# Tuning a minibinder against a DUF2325 protein

The target is a DUF2325 domain-containing protein from Campylobacterota, and the sequence used here may be just one domain of it.

Target sequence: MSVLVIGGDNINPIKSVLNSLGVEDILHWDARNKNSVTKKKLPDNLSCVLLLTNFLNHNAMYKFKNEAKKKNIPFVCATRNENSVLCAFCEKFGLDKDCPRKVF

The binding site spans strands and their flanking helices, offering a mix of aromatic, charged and backbone groups. The binder is a helical protein of 73 residues.

Starting binder: SDMEDFYSDRTLEVVMDVVDEVLESGEKLTLDEGAEKVFELVKKRKKDEKYRKLAKRLIKEYLEGIGFEKDNN

A model of the two together, with the target as the first chain:
């Protein structure tokens, strides 16, 4: 299972939770240079795109969302922390995990 | 807070999906008309009142950010 993480300069805080979800390959595109990152094309073999919402403007988010949709790649938004990523994946993929961020 | 960020992210995902549907329909809408249509569709997908308040703000910000419509104002 391959996941592309877009955003953040350091994703070490979320690597462990991604591995626990069965993610074997983690690709990371930092978004510090937004002109460079938005020119990149999504790989075809991704299982999921994880977008870290605090690091991209809405136009960049829209671009990657549309590319993921065209390629039928699941698209998940989260904040860069373990609980946010865990709960976002559980909600998106219907996983039965003990998620500390319960929906009210 | 972390909880507000989590709700905001979940709402944003739904907003992006709904906006894609509205844009694919080919319907020509003003920003206000688009925001209202997106909001009604988001309400069908997220029933919790906390999502509704977040959605109103997020929808307008998102539509403005992607350049949804320029001929109003």
């Amino acid at each position: 299972m391959s996941v592309l993480v877009i955003g953040g300069d350091n994703i070490n805080p979320i690597k462990s939770v991604l591995n626990s979800l069965g993610v074997e390959d983690i690709l990371h595109w930092d978004a510090r240079n937004k002109n460079s990152v938005t020119k990149k094309k999504l790989p075809d073999n991704l299982s999921c795109v994880l977008l870290l919402t605090n690091f991209l403007n809405h136009n960049a988010m829209y671009k990657f969302k549309n590319e993921a949709k065209k390629k039928n790649i699941p698209f998940v938004c989260a904040t860069r922390n373990e609980n946010s990523v865990l709960c976002a994946f559980c909600e998106k993929f219907g996983l039965d995990k003990d998620c500390p961020r319960k929906v009210f | 807070s972390d909880m507000e960020d989590f709700y905001s992210d979940r709402t944003l995902e739904v907003v992006m999906d709904v906006v894609d549907e509205v844009l694919e329909s080919g319907e020509k809408l003003t920003l206000d008309e688009g925001a209202e249509k997106v909001f009604e569709l988001v309400k069908k997908r997220k029933k919790d009142e906390k999502y509704r308040k977040l959605a109103k703000r997020l929808i307008k910000e998102y539509l403005e950010g992607i350049g949804f419509e320029k001929d109003n104002n």

All structures and outcomes here are computer predictions, untested by experiment. Each round edits the reference, meaning the best design so far, and is judged against it. Edits are carried forward only if they improve on the reference.

## 1. Position 62

Problem: Binder Y62, in helix 3, rests against target H58 and the target's own Y62. What does Y to M at position 62 do?

Solution: It is predicted to diminish binding, and the binder can no longer be placed with confidence. A flexible methionine is probably a poor substitute for a flat ring between aromatic neighbours.

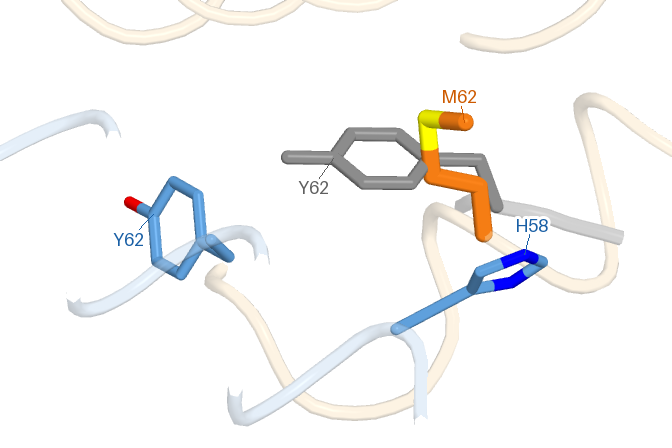
Y to M at position 62, overlaid on the reference pose near target H58 and Y62, with the old side chain gray, the new one orange and target residues blue. The close-ups each come from a single predicted structure, whose polar contacts are dashed; the text counts only contacts that most of the models share.

## 2. Position 17

Problem: In helix 1, binder D17 forms a salt bridge with target K65. How does D to W at position 17 fare?

Solution: Predicted binding diminishes sharply, and no reliable pose emerges. Tryptophan cannot balance the lysine's charge, and its bulk may be hard to accommodate.

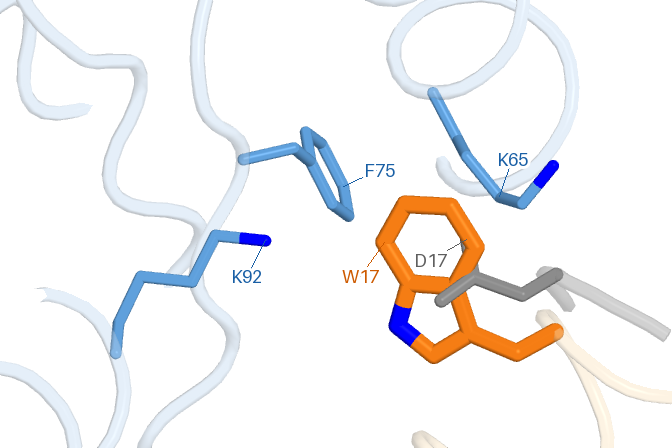
D to W at position 17, with target K65, F75 and K92.

## 3. Position 66

Problem: Binder I66, in helix 3, lies against target H58 and Y62. What follows from I to Q at position 66?

Solution: The edit is predicted to diminish binding greatly, leaving the pose uncertain. The target's rings likely prefer a branched hydrocarbon to a polar amide, which is costly to remove from water.

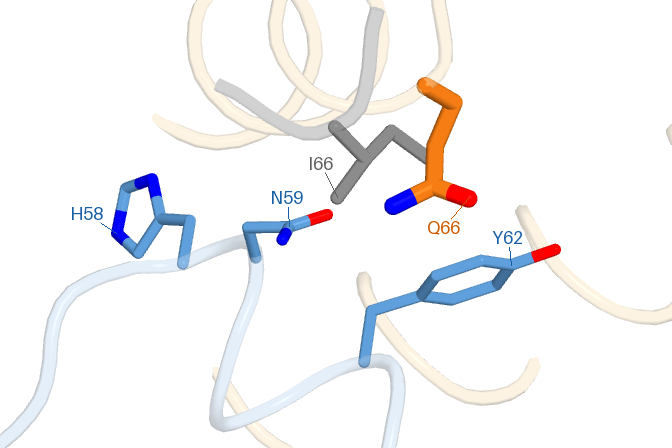
I to Q at position 66, overlaid on the reference pose beside target H58, N59 and Y62.

## 4. Position 48

Problem: Binder D48 sits in a loop and makes no lasting contact with the target. Does D to L at position 48 matter?

Solution: It is predicted to diminish binding, and the binder's placement becomes unreliable. The contacts do not explain this, though aspartate often helps shape loops.

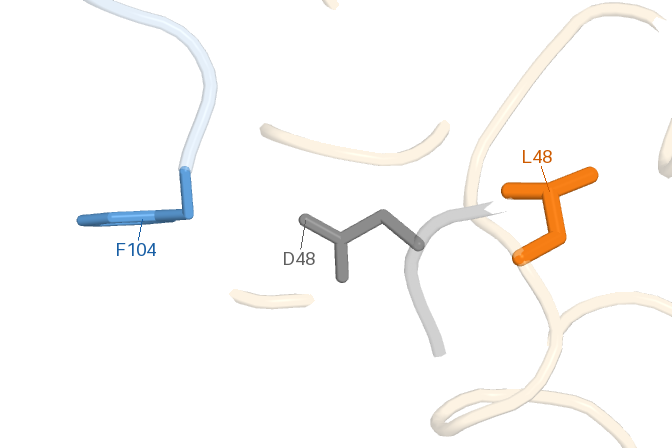
D to L at position 48, overlaid on the reference pose with target F104.

## 5. Positions 13 and 17

Problem: In helix 1, binder E13 lies along target V76 and C77 and hydrogen-bonds to the C77 backbone, while binder D17 pairs with target K65. What happens with E to V at position 13 plus D to W at position 17?

Solution: Together they are predicted to diminish binding severely, with no dependable pose. The tryptophan was harmful alone in round 2, so valine's share is unknown, although its side chain cannot make glutamate's hydrogen bond.

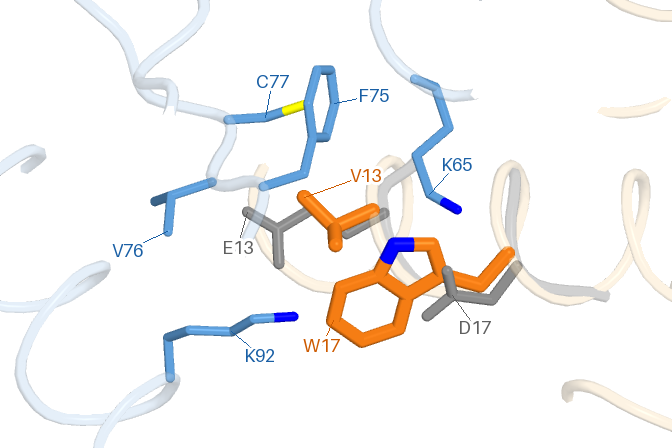
E to V at position 13 and D to W at position 17, overlaid on the reference pose near target K65, F75, V76 and C77.

## 6. Position 7

Problem: Binder Y7, in helix 1, leans on target F104 and hydrogen-bonds to its backbone. What is the effect of Y to F at position 7?

Solution: Modelled binding is greatly diminished, and the pose is in doubt. Only the hydroxyl has gone, which suggests that its hydrogen bond helps anchor this design.

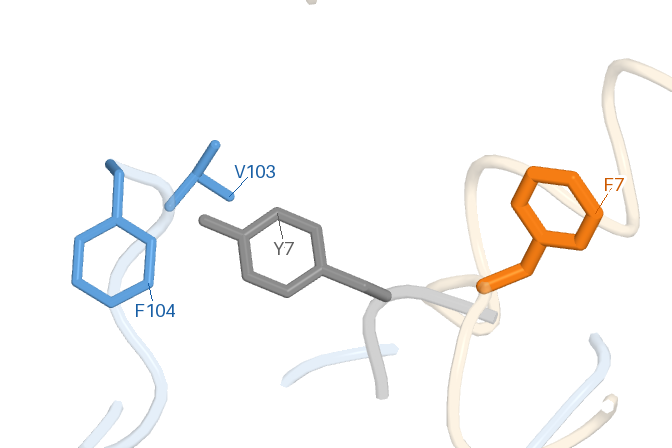
Y to F at position 7, overlaid on the reference pose next to target V103 and F104.

## 7. An aromatic at position 20

Problem: Binder D20, a turn of helix 1 beyond D17, also forms a salt bridge with target K65. How does D to F at position 20 compare?

Solution: Phenylalanine is predicted to diminish binding steeply, and the complex has no trustworthy arrangement. Either the lost charge or the large ring could be responsible.

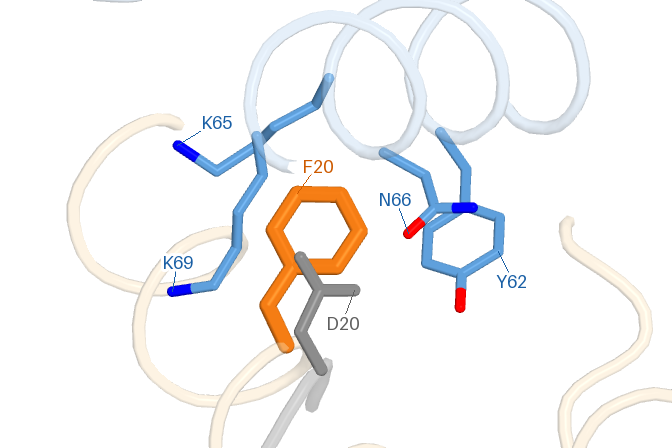
D to F at position 20, among target Y62, K65, N66 and K69.

## 8. An aliphatic at position 20

Problem: The reference still pairs binder D20 with target K65. What about D to I at position 20?

Solution: This too is predicted to diminish binding greatly, again without a reliable pose. Since differently shaped hydrophobic residues both fare badly, the missing negative charge is the likelier cause.

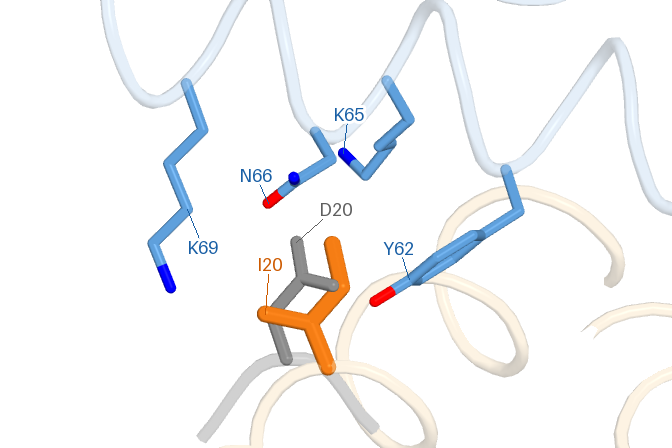
D to I at position 20, among target Y62, K65, N66 and K69.

## 9. Position 10

Problem: From helix 1, binder R10 hydrogen-bonds to the target's C77 backbone, touches its A88 and forms a salt bridge with its E91. What does R to K at position 10 bring?

Solution: Predicted binding diminishes. Lysine keeps only the salt bridge, and elsewhere binder E61 and I66 lose contact with target H58. Charge alone seems insufficient, perhaps because arginine's broad guanidinium group can reach several partners at once.

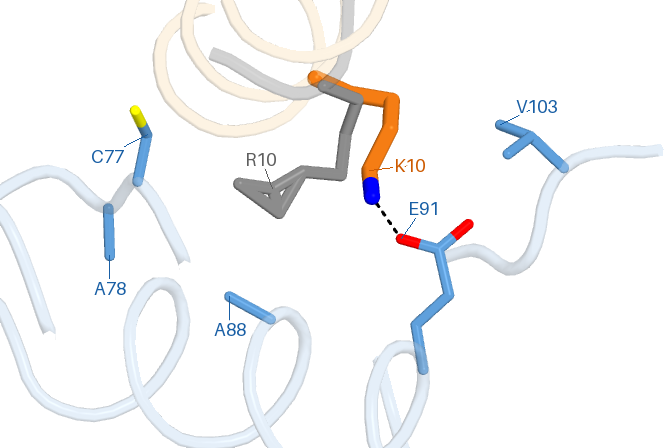
R to K at position 10, with target C77, A88 and E91.

## 10. Positions 5 and 17

Problem: In helix 1, binder D5 only grazes target T79, while binder D17 pairs with target K65. How do D to N at position 5 and D to N at position 17 fare together?

Solution: The pair is predicted to diminish binding markedly, leaving the pose unresolved. Asparagine keeps aspartate's shape without its charge, so the lost salt bridge is a plausible cause, but this round cannot separate the edits.

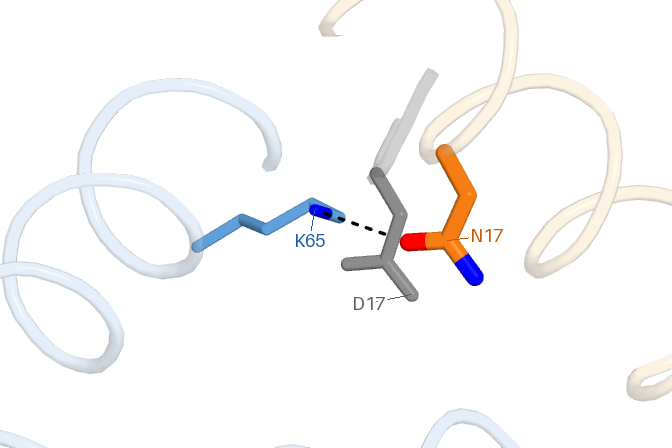
D to N at position 17, beside target K65.

## 11. Position 6

Problem: Binder F6, in helix 1, sits against target C87 and R101. What comes of F to Y at position 6?

Solution: The edit is predicted to boost binding and enters the reference. Tyrosine keeps the ring's contacts and adds a hydrogen bond to target E91, while binder E13 now also touches target F75. The hydroxyl probably helps by finding a polar partner at no cost to packing.

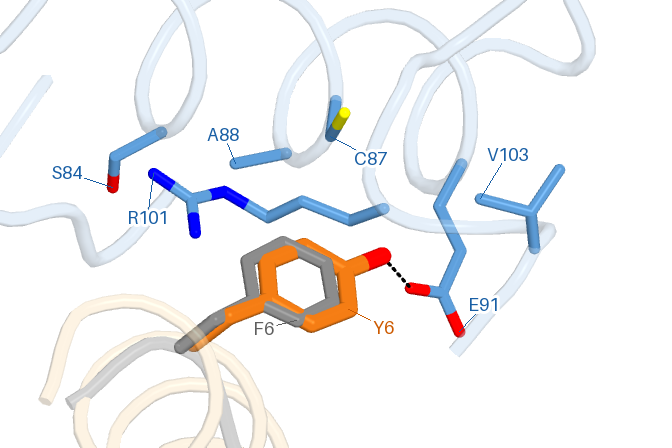
F to Y at position 6, with target C87, A88, E91 and R101.

## 12. Positions 13 and 66

Problem: Binder E13 runs along target F75, V76 and C77, bonding to the C77 backbone, and binder I66 meets target H58 and Y62. What do E to V at position 13 and I to Y at position 66 do?

Solution: They are predicted to diminish binding drastically, and no credible pose results. Valine gives up a hydrogen bond and tyrosine may crowd the target's rings, but neither edit is tested alone.

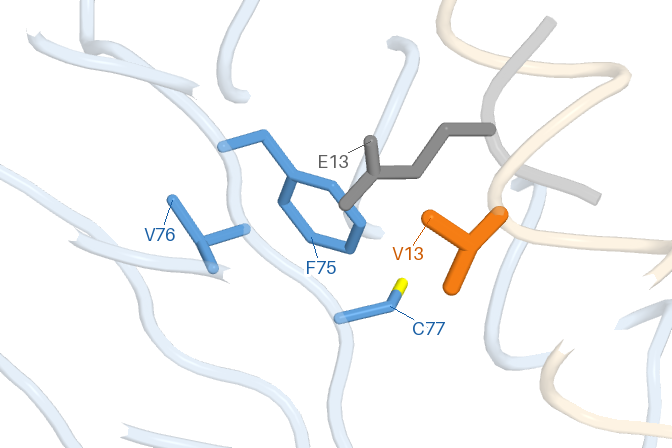
E to V at position 13, facing target F75, V76 and C77.

## 13. Position 71

Problem: Binder D71, in helix 4, has no consistent partner on the target. Does D to I at position 71 change anything?

Solution: Predicted binding gets a boost, and this variant becomes the reference. Binder I71 settles against target Y62, although binder R10 loses its salt bridge to target E91. Extra nonpolar cover for the tyrosine ring likely outweighs that loss.

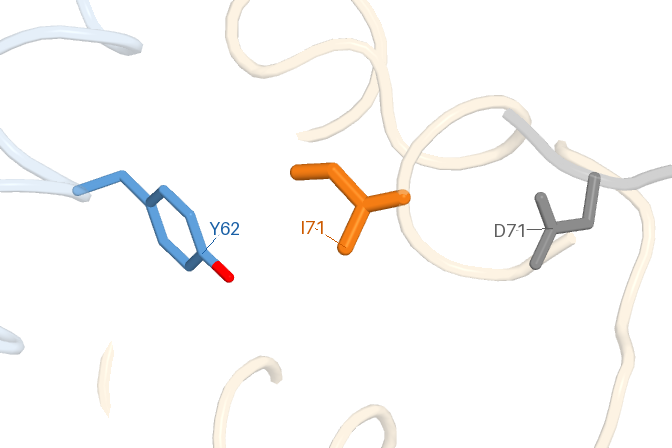
D to I at position 71 near target Y62, with the previous binder overlaid on the new pose.

## 14. Positions 2 and 68

Problem: Binder D2, in helix 1, now lies against target F104, while binder F68, in helix 4, makes no regular target contact. What results from D to A at position 2 with F to W at position 68?

Solution: The combination is predicted to boost binding, so both edits join the reference. Binder A2 still touches target F104, and W68 has no regular contact either. Elsewhere, binder Y6 reaches target A88 and binder D20 gains a salt bridge with target K69. Helix 1 may be seated better, though neither edit can take the credit alone.

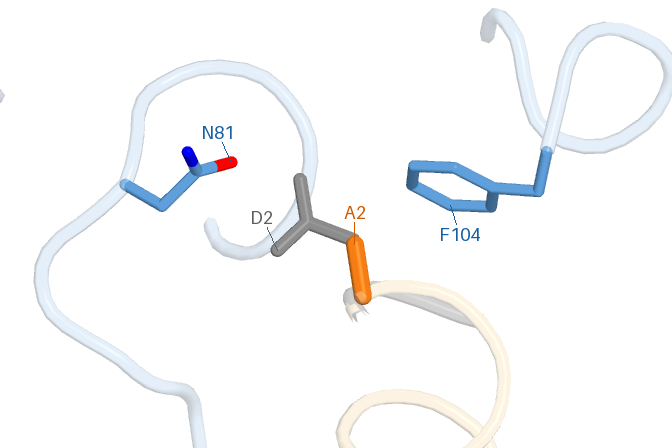
D to A at position 2, with target N81 and F104.

## 15. Position 23

Problem: Binder L23, late in helix 1, presses on target Y62. How does L to M at position 23 turn out?

Solution: Methionine is predicted to diminish binding. It merely brushes the ring, suggesting that leucine's compact, branched shape fits better than a flexible chain.

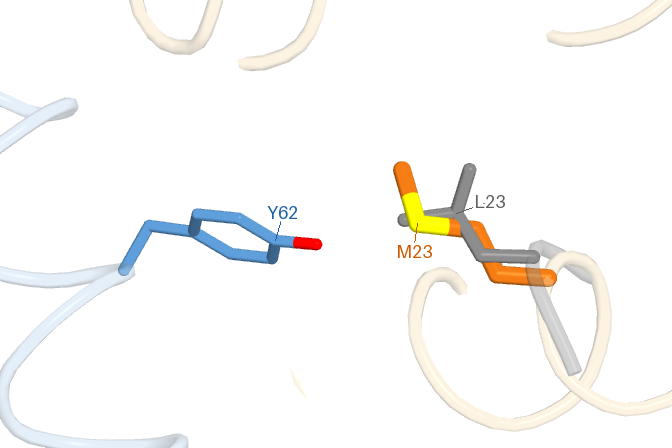
L to M at position 23, beside target Y62.

## 16. Position 62 revisited

Problem: Binder Y62 still rests against target H58 and Y62. What happens with Y to F at position 62?

Solution: Computed binding diminishes greatly. The ring keeps its partners, but target Y62 loses binder I71 and instead meets binder M16, V19 and D20. The hydroxyl may help organize this cluster, though it shows no hydrogen bond to the target. Taken with round 1, this suggests that the whole tyrosine matters.

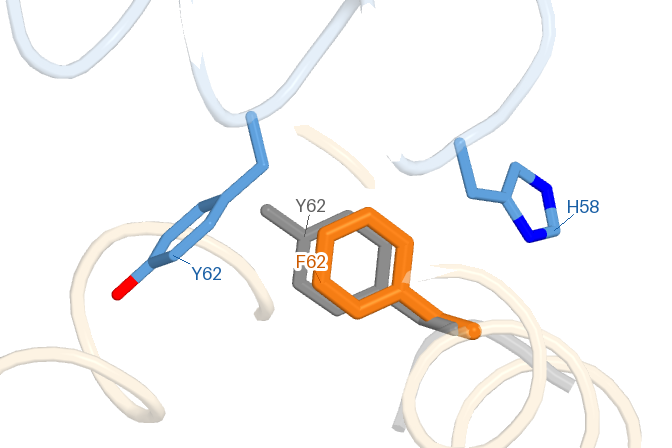
Y to F at position 62, with target H58 and Y62.

## 17. Position 24

Problem: Binder E24, in helix 1, forms a salt bridge with target K69. Where does E to I at position 24 lead?

Solution: It is predicted to diminish binding. Isoleucine finds no stable partner, binder D17 loses its bridge to target K65, and binder Y6 loses both its bond to the target's C87 backbone and its contact with target A88. The acid may help align the entire helix.

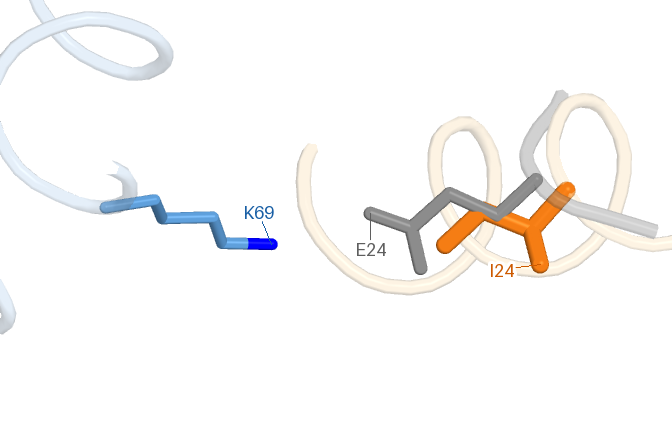
E to I at position 24, near target K69.

## 18. Positions 9 and 71

Problem: Binder D9, in helix 1, hydrogen-bonds to target T53 and the T79 backbone, nestling against target T53, C77 and A78. Binder I71 touches target Y62. What do D to E at position 9 and I to P at position 71 produce?

Solution: Predicted binding is heavily diminished. Binder E9 keeps the bond to target T53, but its backbone bond moves to target A78. Binder P71 disengages, and binder A2 and Y6 lose contacts. The longer acid may displace helix 1 and proline may distort helix 4, but their effects cannot be separated.

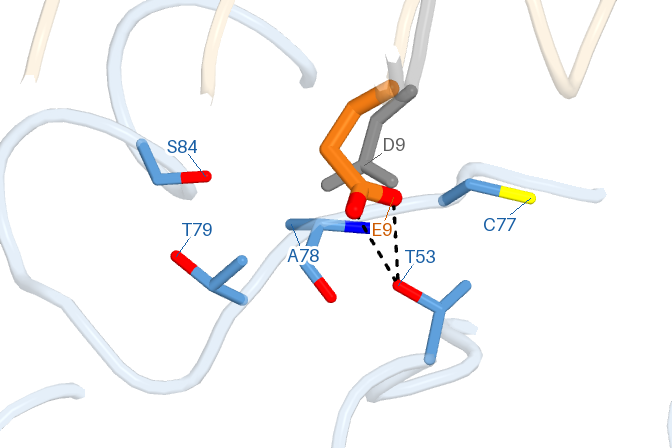
D to E at position 9, with target T53, C77, A78 and T79.

## 19. Positions 61 and 62

Problem: In helix 3, the backbone of binder E61 hydrogen-bonds to target H58, and binder Y62 contacts target H58 and Y62. How do E to R at position 61 and Y to F at position 62 perform?

Solution: This pairing is predicted to diminish binding sharply. Binder R61 only skims target H58, and the contacts around target Y62 rearrange as in round 16. Phenylalanine alone could account for the result, so arginine's effect is unclear.

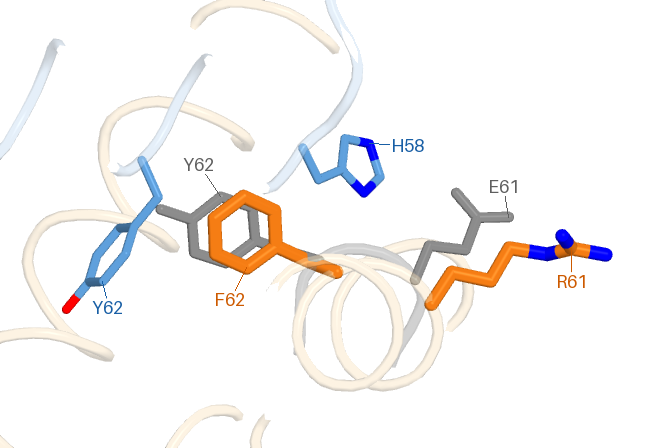
E to R at position 61 and Y to F at position 62, with target H58 and Y62.

## The resulting design

The best design comes from round 14. It carries D to A at position 2, F to Y at position 6, F to W at position 68 and D to I at position 71. Together these edits are predicted to boost binding greatly over the start, with a confidently modelled interface.

Final binder: SAMEDYYSDRTLEVVMDVVDEVLESGEKLTLDEGAEKVFELVKKRKKDEKYRKLAKRLIKEYLEGIGWEKINN

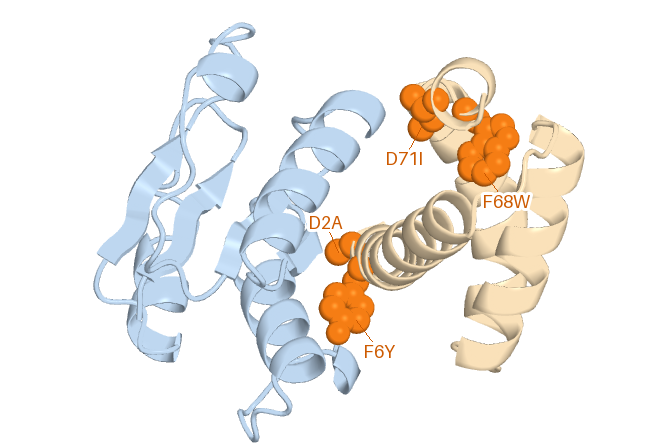
The final complex, with the target pale blue, the binder pale orange and side chains that differ from the start as orange spheres.

## What this target wants

The predictions favor a binder whose helix 1 carries most of the interface. Acids at binder positions 17, 20 and 24 complement target K65 and K69. Binder D9, R10 and E13 hydrogen-bond to the backbone around target C77 and T79, with arginine preferred over lysine; positions 9 and 13 are tested only in paired edits. Binder L12 and M16 add nonpolar packing but are never varied.

Tyrosine is favored over phenylalanine at binder positions 6, 7 and 62, although the evidence for Y7 comes from the starting design and its contacts do not persist in the final one. Around target H58 and Y62, the predictions favor binder Y62 accompanied by branched hydrophobic side chains at positions 23, 66 and 71.

They disfavor removing the acids that face the target's lysines, putting polar or flexible residues in the hydrophobic cluster, and replacing the binder's loop D48 with leucine. Even conservative edits call for care, since losing one hydroxyl can sharply diminish predicted binding.